# A minibinder against a plant leucine-rich repeat domain

A phenylalanine in a short helix near the end of the target chain stood out at this site, with side chains from the starting minibinder's helix, strands and loops gathered around its ring. The target was a protein of the leucine-rich repeat domain superfamily from Pentapetalae, possibly a single domain of it. Nothing was measured: every structure and outcome here is a computed prediction.

Target sequence: MLKLRWTNLSGLVPLFLSQLTNLNFLDLSFNNLTGSITLELAKLTKLGALHLDRNKLIGTIPESFGAFIENDPDLYLSHNRLTGDIPKSLGYIKFTVIDFSRNQLTGDFSMFFWDK

Starting binder: MTRQEMINENAELVRRGRRIGSSMKLIITIEVDDGSIYDVILDIKRATVTVIDEDGEVEIIEVSN

In silico complex, binder last:
């Protein structure tokens, strides 16, 4: 478990976090993180929850996040500046909670409701 | 689309989610045709759509089959 909420973090999401592959919980919410979400965060396949909410993240949600099907984490991405469509690969994950609110995302959410 | 049309579409998504056995909660933000912005919670397990306006006013719609 790693909680860095409200710690005045700025700049990019720290790349070294992707090396901590045994993490079951990561909270980076309520900081000033910028730039795109690093593709390598998808290596954290044992997460039960990922909090990136309330930062200044831009760009798209990485397609690599489909790897989270391994443990079906809760995913909190709200209150950022994320754009683009939600990756279809996320539709295979059995989220208990997924929060995309307060971004600039486009497309639809049909992947979560399709019989696969 | 109007506010009511938005509610109806999301209620149908909740019904579809229940038919496929989902218990997910999905939180999104939707802008309707008049420029109003809503946070919307699709709670498949509880069969509800919750609509939150910019003033924080909450409406909970129970979704029927």
């Amino acid at each position: 478990m790693l909680k860095l909420r409200w710690t005045n973090l700025s700049g990019l999401v720290p790349l070294f976090l992707s090396q901590l592959t045994n993490l079951n919980f990561l909270d980076l919410s309520f900081n000033n993180l910028t730039g795109s979400i690093t593709l390598e965060l998808a290596k954290l396949t044992k997460l039960g929850a990922l909090h990136l909410d309330r930062n200044k993240l831009i760009g798209t949600i990485p397609e690599s996040f489909g790897a989270f099907i391994e443990n079906d984490p809760d995913l909190y991405l709200s209150h950022n500046r994320l754009t683009g469509d939600i990756p279809k690969s996320l539709g295979y994950i059995k989220f208990t909670v997924i929060d995309f609110s307060r971004n600039q995302l486009t497309g639809d959410f049909s992947m979560f409701f399709w019989d696969k | 689309m109007t506010r009511q049309e938005m509610i109806n579409e999301n209620a149908e998504l909740v019904r579809r989610g229940r038919r496929i056995g989902s218990s997910m909660k999905l939180i999104i933000t939707i802008e309707v045709d008049d420029g109003s912005i809503y946070d919307v919670i699709l709670d498949i397990k509880r069969a509800t759509v919750t609509v939150i306006d910019e003033d924080g006013e909450v409406e909970i719609i129970e979704v029927s089959n």

That phenylalanine was target Phe113. Beside it, the binder's first strand paired with the target backbone from Thr96 to Ser101, and binder Asp39 formed a salt bridge with target Arg102. Throughout, residues numbered up to 65 are the binder's, and those with higher numbers are the target's. Each design was made from, and compared with, the best so far, called the parent sequence.

## The binder's first and second strands

Ser36Asp changed a second-strand serine that had no lasting contact with the target. The design was a far poorer predicted binder and could not be placed reliably on the target. The contacts did not explain why.

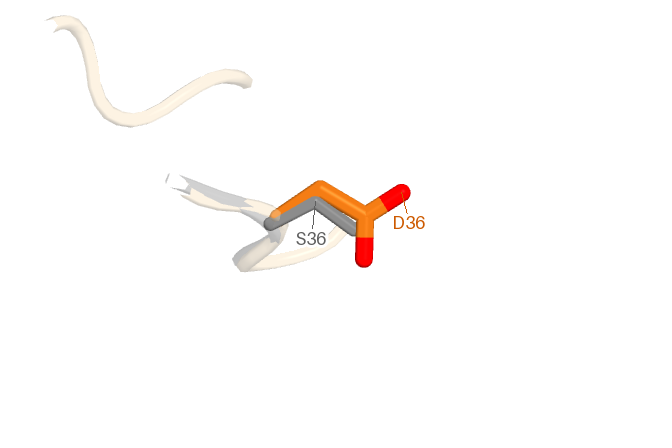
Ser36Asp overlaid on the parent's pose, with the old side chain gray and the new one orange; target residues, blue elsewhere, are too distant to appear. The close-ups each come from a single predicted structure, whose polar contacts are dashed; the description keeps to bonds found in a majority of the models.

Lys25Arg and Asp39Leu came together. Lys25 had made backbone hydrogen bonds with target Thr96 and Ile98 and rested against Val97, while Asp39 had paired with Arg102. The combination was predicted to diminish binding greatly. Arg25 kept the backbone bonds but left Val97, Leu39 only grazed Ser101 and Arg102, and binder Arg16 came off Phe113. Losing the salt bridge was a plausible cost, though neither substitution was isolated.

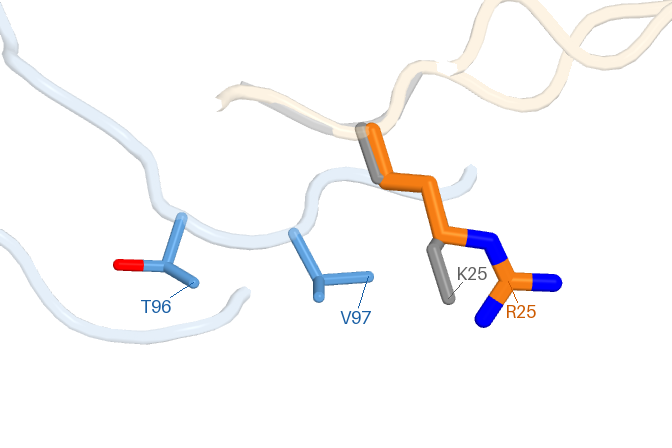
Lys25Arg beside target Thr96 and Val97.

## Around the target's aromatic patch

Ile44Val shortened a loop residue that had packed against target Phe113. This was predicted to boost binding, and the design became the parent sequence. Val44 only brushed the ring, and binder Met24 lost contact with Ile98. A smaller side chain may have eased crowding near Phe113, but the contacts showed no obvious gain.

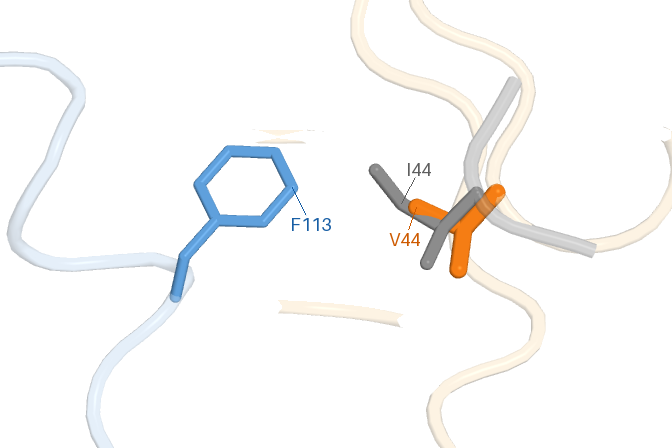
Ile44Val next to target Phe113.

Leu13Phe altered a helix residue lying against target Ser110 and Phe113, and Lys25Glu reversed the charge beside Val97. The result was a much poorer predicted binder. Phe13 touched only Phe113, Glu25 kept only its backbone bonds, and binder Arg16 and Leu26 both lost Phe113. The new ring may have displaced its neighbours, although the charge reversal could also have contributed.

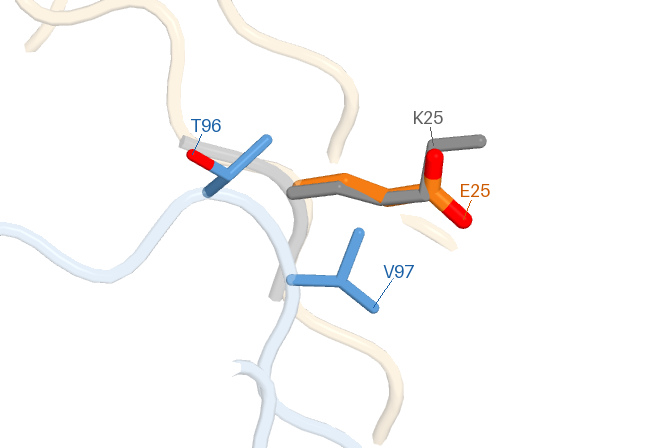
Lys25Glu with target Thr96 and Val97.

The next design combined Met24Ile, Ile28Asn and Thr50Glu. Loop residue Met24 had sat against target Phe95, Phe112 and Phe113, and first-strand Ile28 against Phe100 and Phe109; Thr50, in the third strand, had no stable contact. It was a better predicted binder, and all three substitutions were carried forward. Ile24 kept the aromatic contacts and added Ile98, Asn28 retained only Phe109, and Glu50 stayed out of contact. Binder Ile20 gained Trp114, while Lys25 lost Val97 and Leu26 lost Phe100. Branched isoleucine may have fitted the hydrophobic patch better than flexible methionine, but the credit could not be divided.

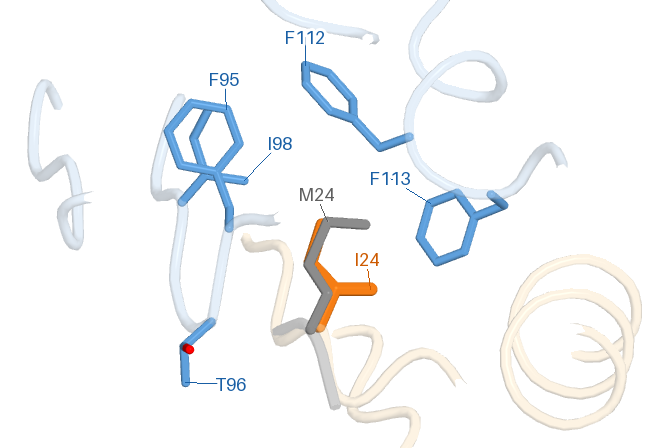
Met24Ile among target Phe95, Ile98, Phe112 and Phe113.

## The paired strand and its flanks

Ile27His replaced a first-strand residue that lay against target Asp99 and made backbone hydrogen bonds with Ile98, Phe100 and Ser101. The substitution was predicted to diminish binding. His27 gained a hydrogen bond to Asp99 but lost the backbone bond to Ser101, suggesting that the new polar contact did not make up for shorter strand pairing.

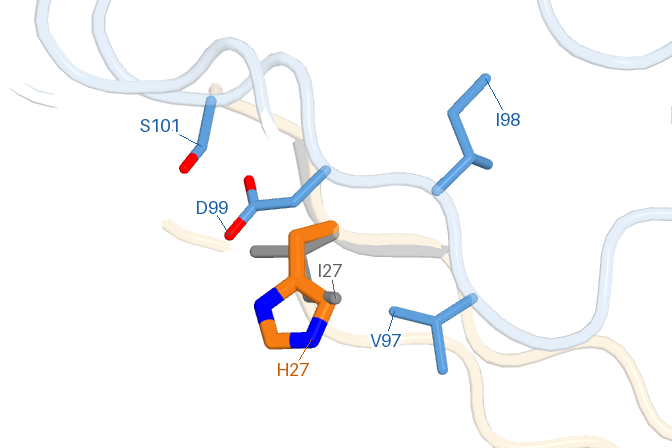
Ile27His across from target Val97, Ile98, Asp99 and Ser101.

Leu13Ser, Ile24Tyr and Thr29Trp were made together. Leu13 had touched target Ser110 and Phe113, Ile24 had occupied the hydrophobic patch, and Thr29 had hydrogen-bonded to the Arg102 backbone. A far poorer predicted binder resulted, with no dependable placement on the target. Lost packing at position 13 or added bulk at 24 and 29 could have been responsible.

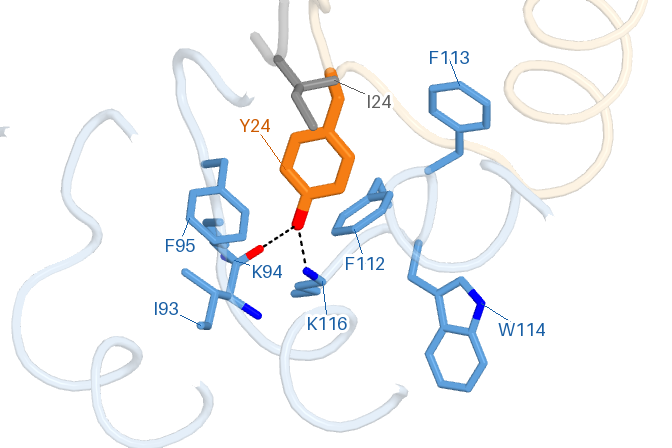
Ile24Tyr with nearby target residues, including Phe95, Phe112, Phe113 and Trp114.

Another design carried Lys25Arg, Leu26Gln and Leu42Glu. Lys25 had paired with the target backbone, Leu26 had contacted Ile98, Phe112 and Phe113, and second-strand Leu42 had also met Phe113. Together they were predicted to diminish binding severely, and the arrangement of the complex became uncertain. Burying an amide and a carboxylate against aromatic rings means stripping away their water, a likely penalty here.

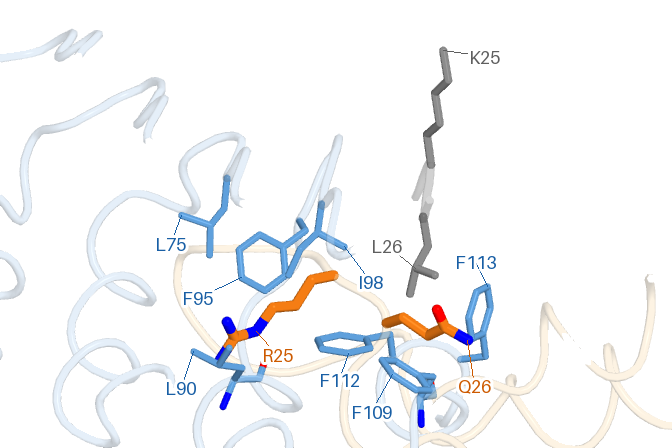
Leu26Gln and Lys25Arg overlaid on the parent's pose, near target Phe95, Ile98, Phe109, Phe112 and Phe113.

## The target's short helix and following loop

Ile20Asn, Leu26Val and Leu42Phe each changed a neighbour of target Phe113. Ile20, on the binder helix, had also reached Trp114 and Asp115, and Leu26 had reached Ile98 and Phe112. This design was a poorer predicted binder. Asn20 traded packing against Phe113 for a hydrogen bond to its backbone, Val26 exchanged Phe112 for Phe100, Phe42 added Phe109, and binder Asn28 gained Phe100. The added contacts perhaps failed to offset a less snug fit around Phe112 and Phe113.

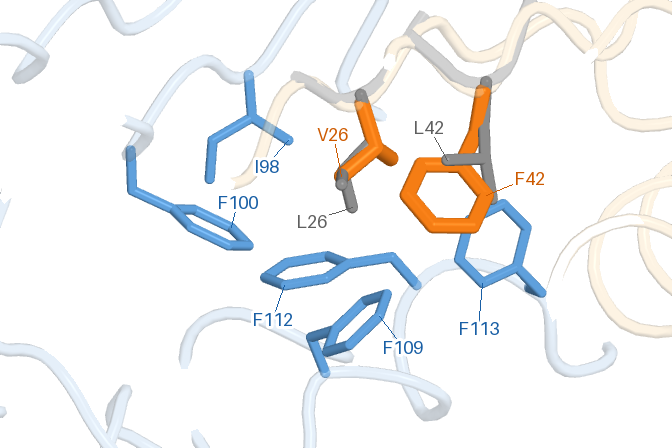
Leu26Val and Leu42Phe facing target Ile98, Phe100, Phe109, Phe112 and Phe113.

Arg16Phe and Asn28Glu replaced a helix residue touching target Phe113 and a strand residue touching Phe109. The pair was predicted to diminish binding sharply. Phe16 contacted Phe113 and Trp114, and Glu28 stayed against Phe109, but binder Ile20 lost Phe113. The ring may have competed with Ile20, and a charge beside Phe109 may have been costly.

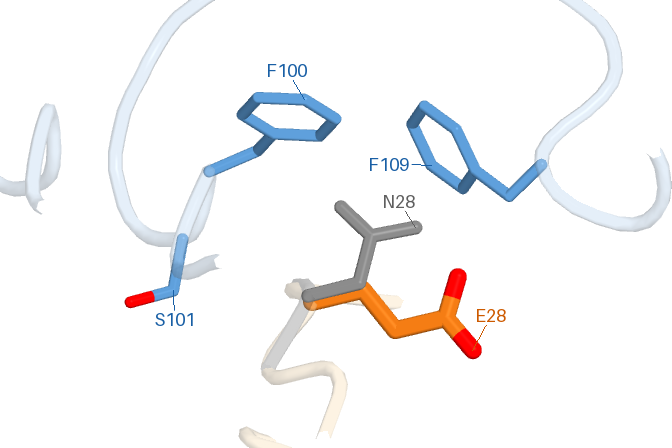
Asn28Glu near target Phe100, Ser101 and Phe109.

Arg16Lys and Asn28Val revisited those positions, alongside Ile24Met, which restored the original residue at the hydrophobic patch. The design was a much poorer predicted binder and had no well-defined bound position. Methionine had been compatible with the starting interface, so the reversion was not an evident explanation, and the cause remained unclear.

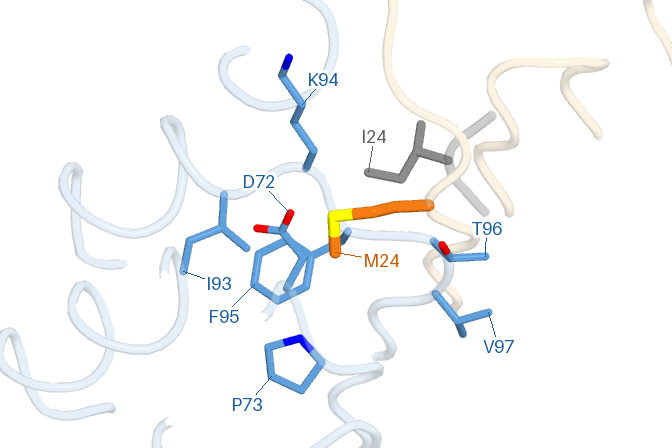
Ile24Met overlaid on the parent's pose, near target Ile93, Lys94, Phe95, Thr96 and Val97.

## The rim of the interface

Arg19Lys, in the helix, and Ile37Glu, in the second strand, changed residues without persistent target contacts. They were predicted to boost binding, and both entered the parent sequence. Neither new side chain engaged the target steadily, so contacts did not account for the gain. Longer-range attraction between Glu37 and target Arg102 was one untested possibility.

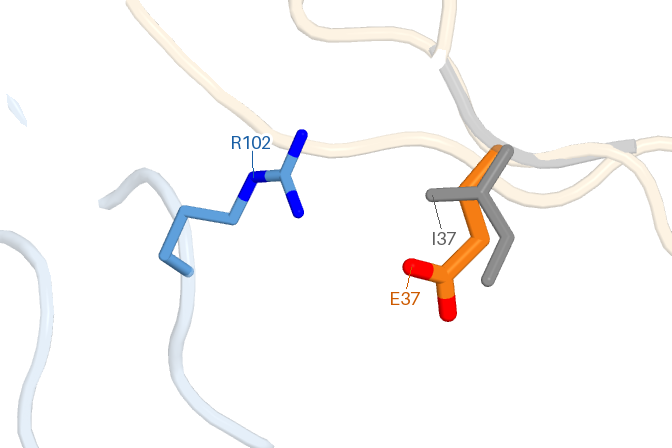
Ile37Glu and target Arg102.

Ile20Leu, Val32Asp and Asp39Glu followed. Ile20 had spanned target Phe113, Trp114 and Asp115, first-strand Val32 had no regular partner on the target, and Asp39 had held the Arg102 salt bridge. These substitutions were predicted to diminish binding substantially. Leu20 lost Phe113, Asp32 remained out of contact, and Glu39 lost the bridge and lay near the like-charged target Asp99. Side-chain shape and length appeared to matter even where chemistry was conserved, though Asp32 could have shared the blame.

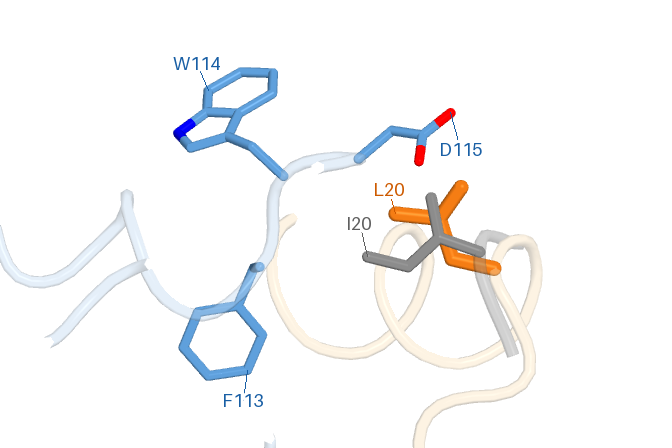
Ile20Leu beside target Phe113, Trp114 and Asp115.

## The hydrophobic centre and binder helix

Ile24Tyr, Leu26Met and Leu42Trp changed residues that had all met target Phe113, with Ile24 and Leu26 also touching Ile98 and Phe112. This gave a far poorer predicted binder, for which no trustworthy complex emerged. Overfilling of the patch seemed likely. Both designs containing Tyr24 behaved this way, but each carried other substitutions.

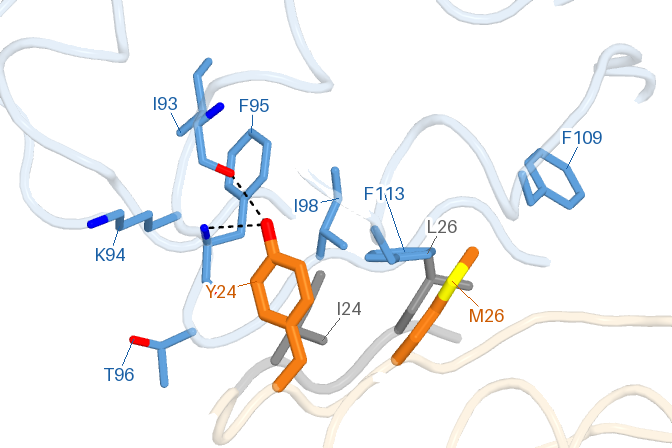
Ile24Tyr and Leu26Met with target residues including Phe95, Ile98, Phe109 and Phe113.

Arg16Tyr was paired with Ile27Arg. In this parent sequence, Arg16 rested on target Trp114, and Ile27 paired with the target strand beside Asp99. The design was predicted to diminish binding greatly. Tyr16 contacted Phe113 and Trp114 while binder Ile20 lost Phe113, as had happened with Phe16. Arg27 touched Asp99 and Ser101 but lost the backbone bond to the latter. Target Phe109 shifted from binder Asn28 to Leu13 and Leu26, and Leu26 also gained Phe100. Either crowding at the helix or frayed strand pairing could have contributed.

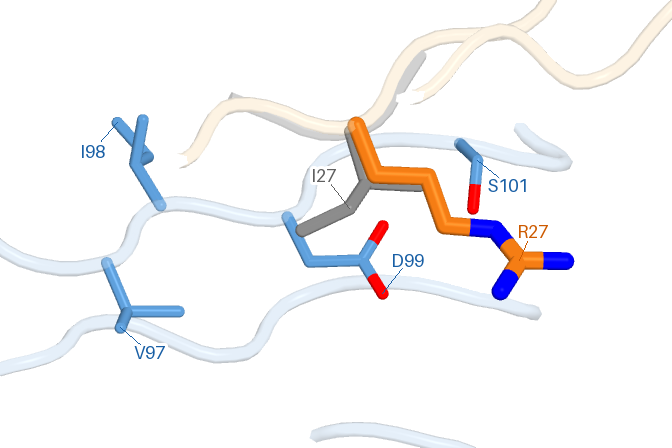
Ile27Arg opposite target Val97, Ile98, Asp99 and Ser101.

## The polar side of the strand pair

Asp39His, made alone, replaced the salt-bridge partner of target Arg102. It was a much poorer predicted binder. His39 still lay against the arginine, but the charge pairing was gone. Leucine, glutamate and histidine had now each lost this bridge, and this single substitution gave the clearest evidence that it mattered.

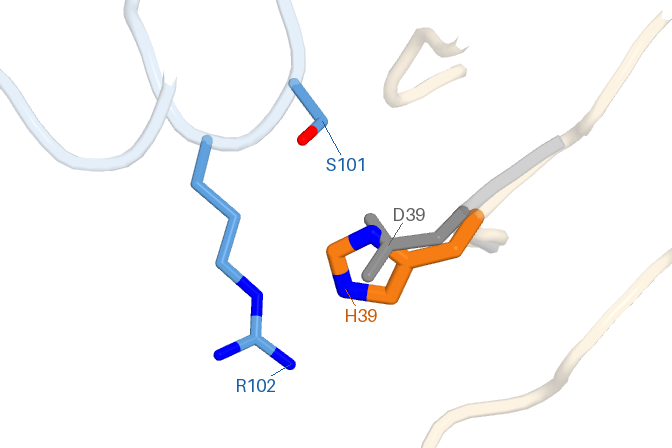
Asp39His near target Ser101 and Arg102.

Ile27Ser put a small polar residue where isoleucine had rested on target Asp99. Serine was predicted to diminish binding. It kept the Asp99 contact and the backbone bonds to Ile98 and Phe100, but not the one to Ser101. Isoleucine's beta-branched side chain favors an extended backbone and may have held that end of the pairing in place.

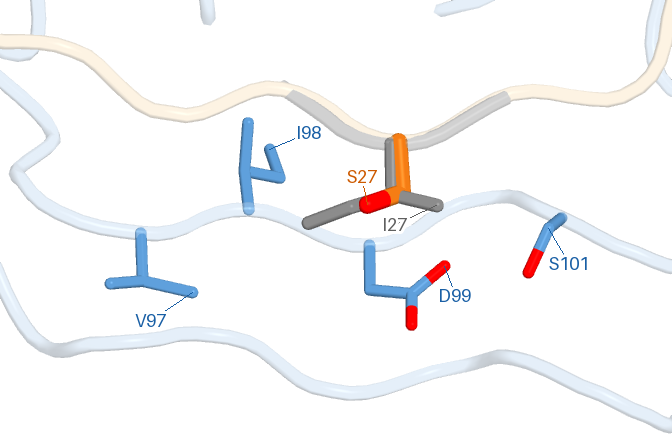
Ile27Ser alongside target Val97, Ile98, Asp99 and Ser101.

Ile20Val, Ser23Asn and Ile27Asn were combined. Ile20 had covered target Phe113 through Asp115, loop residue Ser23 had skimmed Thr96, and Ile27 had paired with the target strand. The outcome was a far poorer predicted binder. Val20 retained only Asp115, Asn23 still skimmed Thr96, and binder Asp39 added packing against Arg102. Asn27 hydrogen-bonded to Asp99 but, like every replacement there, lost the Ser101 backbone bond. Reduced packing at position 20 probably compounded that loss.

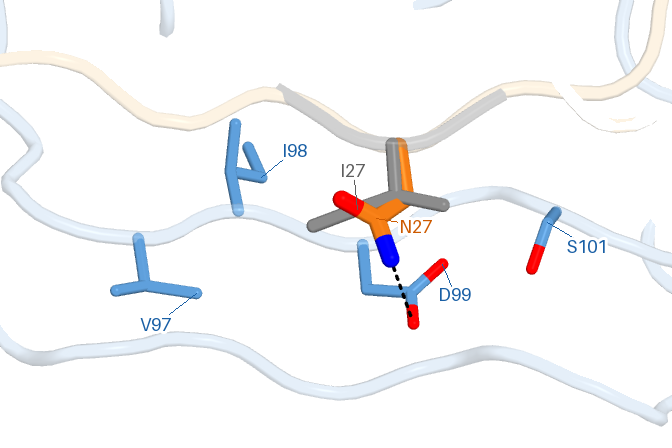
Ile27Asn with target Val97, Ile98, Asp99 and Ser101.

## The whole interface

The best design carried Arg19Lys, Met24Ile, Ile28Asn, Ile37Glu, Ile44Val and Thr50Glu. It was a far better predicted binder than the starting sequence, and its interface was modelled with confidence.

Final binder: MTRQEMINENAELVRRGRKIGSSIKLINTIEVDDGSEYDVILDVKRATVEVIDEDGEVEIIEVSN

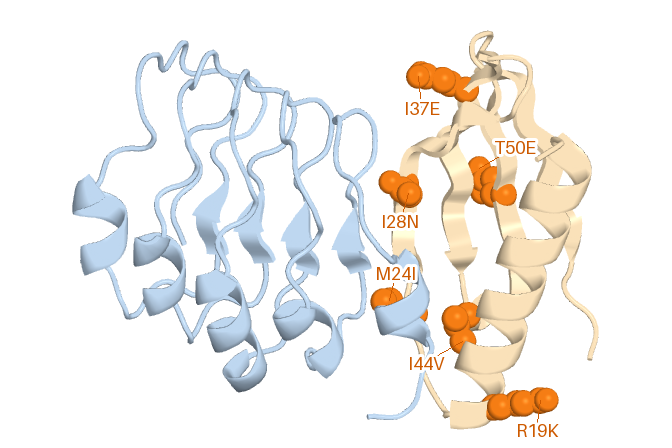
The final complex, with the target pale blue, the binder pale orange and side chains that differ from the start shown as orange spheres.

The predictions favored medium-sized aliphatic side chains around target Phe113: binder Leu13, Ile20, Ile24, Leu26 and Leu42, with the smaller valine at 44. Designs that brought aromatic or polar residues into this group fared worse, as did those with an aromatic in place of Arg16, although all carried several substitutions.

Along the strand, the predictions favored backbone pairing through Lys25 and Ile27, with isoleucine preferred over every polar or charged residue tried at 27. Neutral Asn28 was accommodated against target Phe109. At target Arg102, the best design kept the Thr29 hydrogen bond and an aspartate at 39, whose salt bridge even glutamate did not reproduce. Added negative charge outside the contact surface depended on position: Glu37 and Glu50 appeared in better predicted binders, whereas Asp36 alone was strongly disfavored.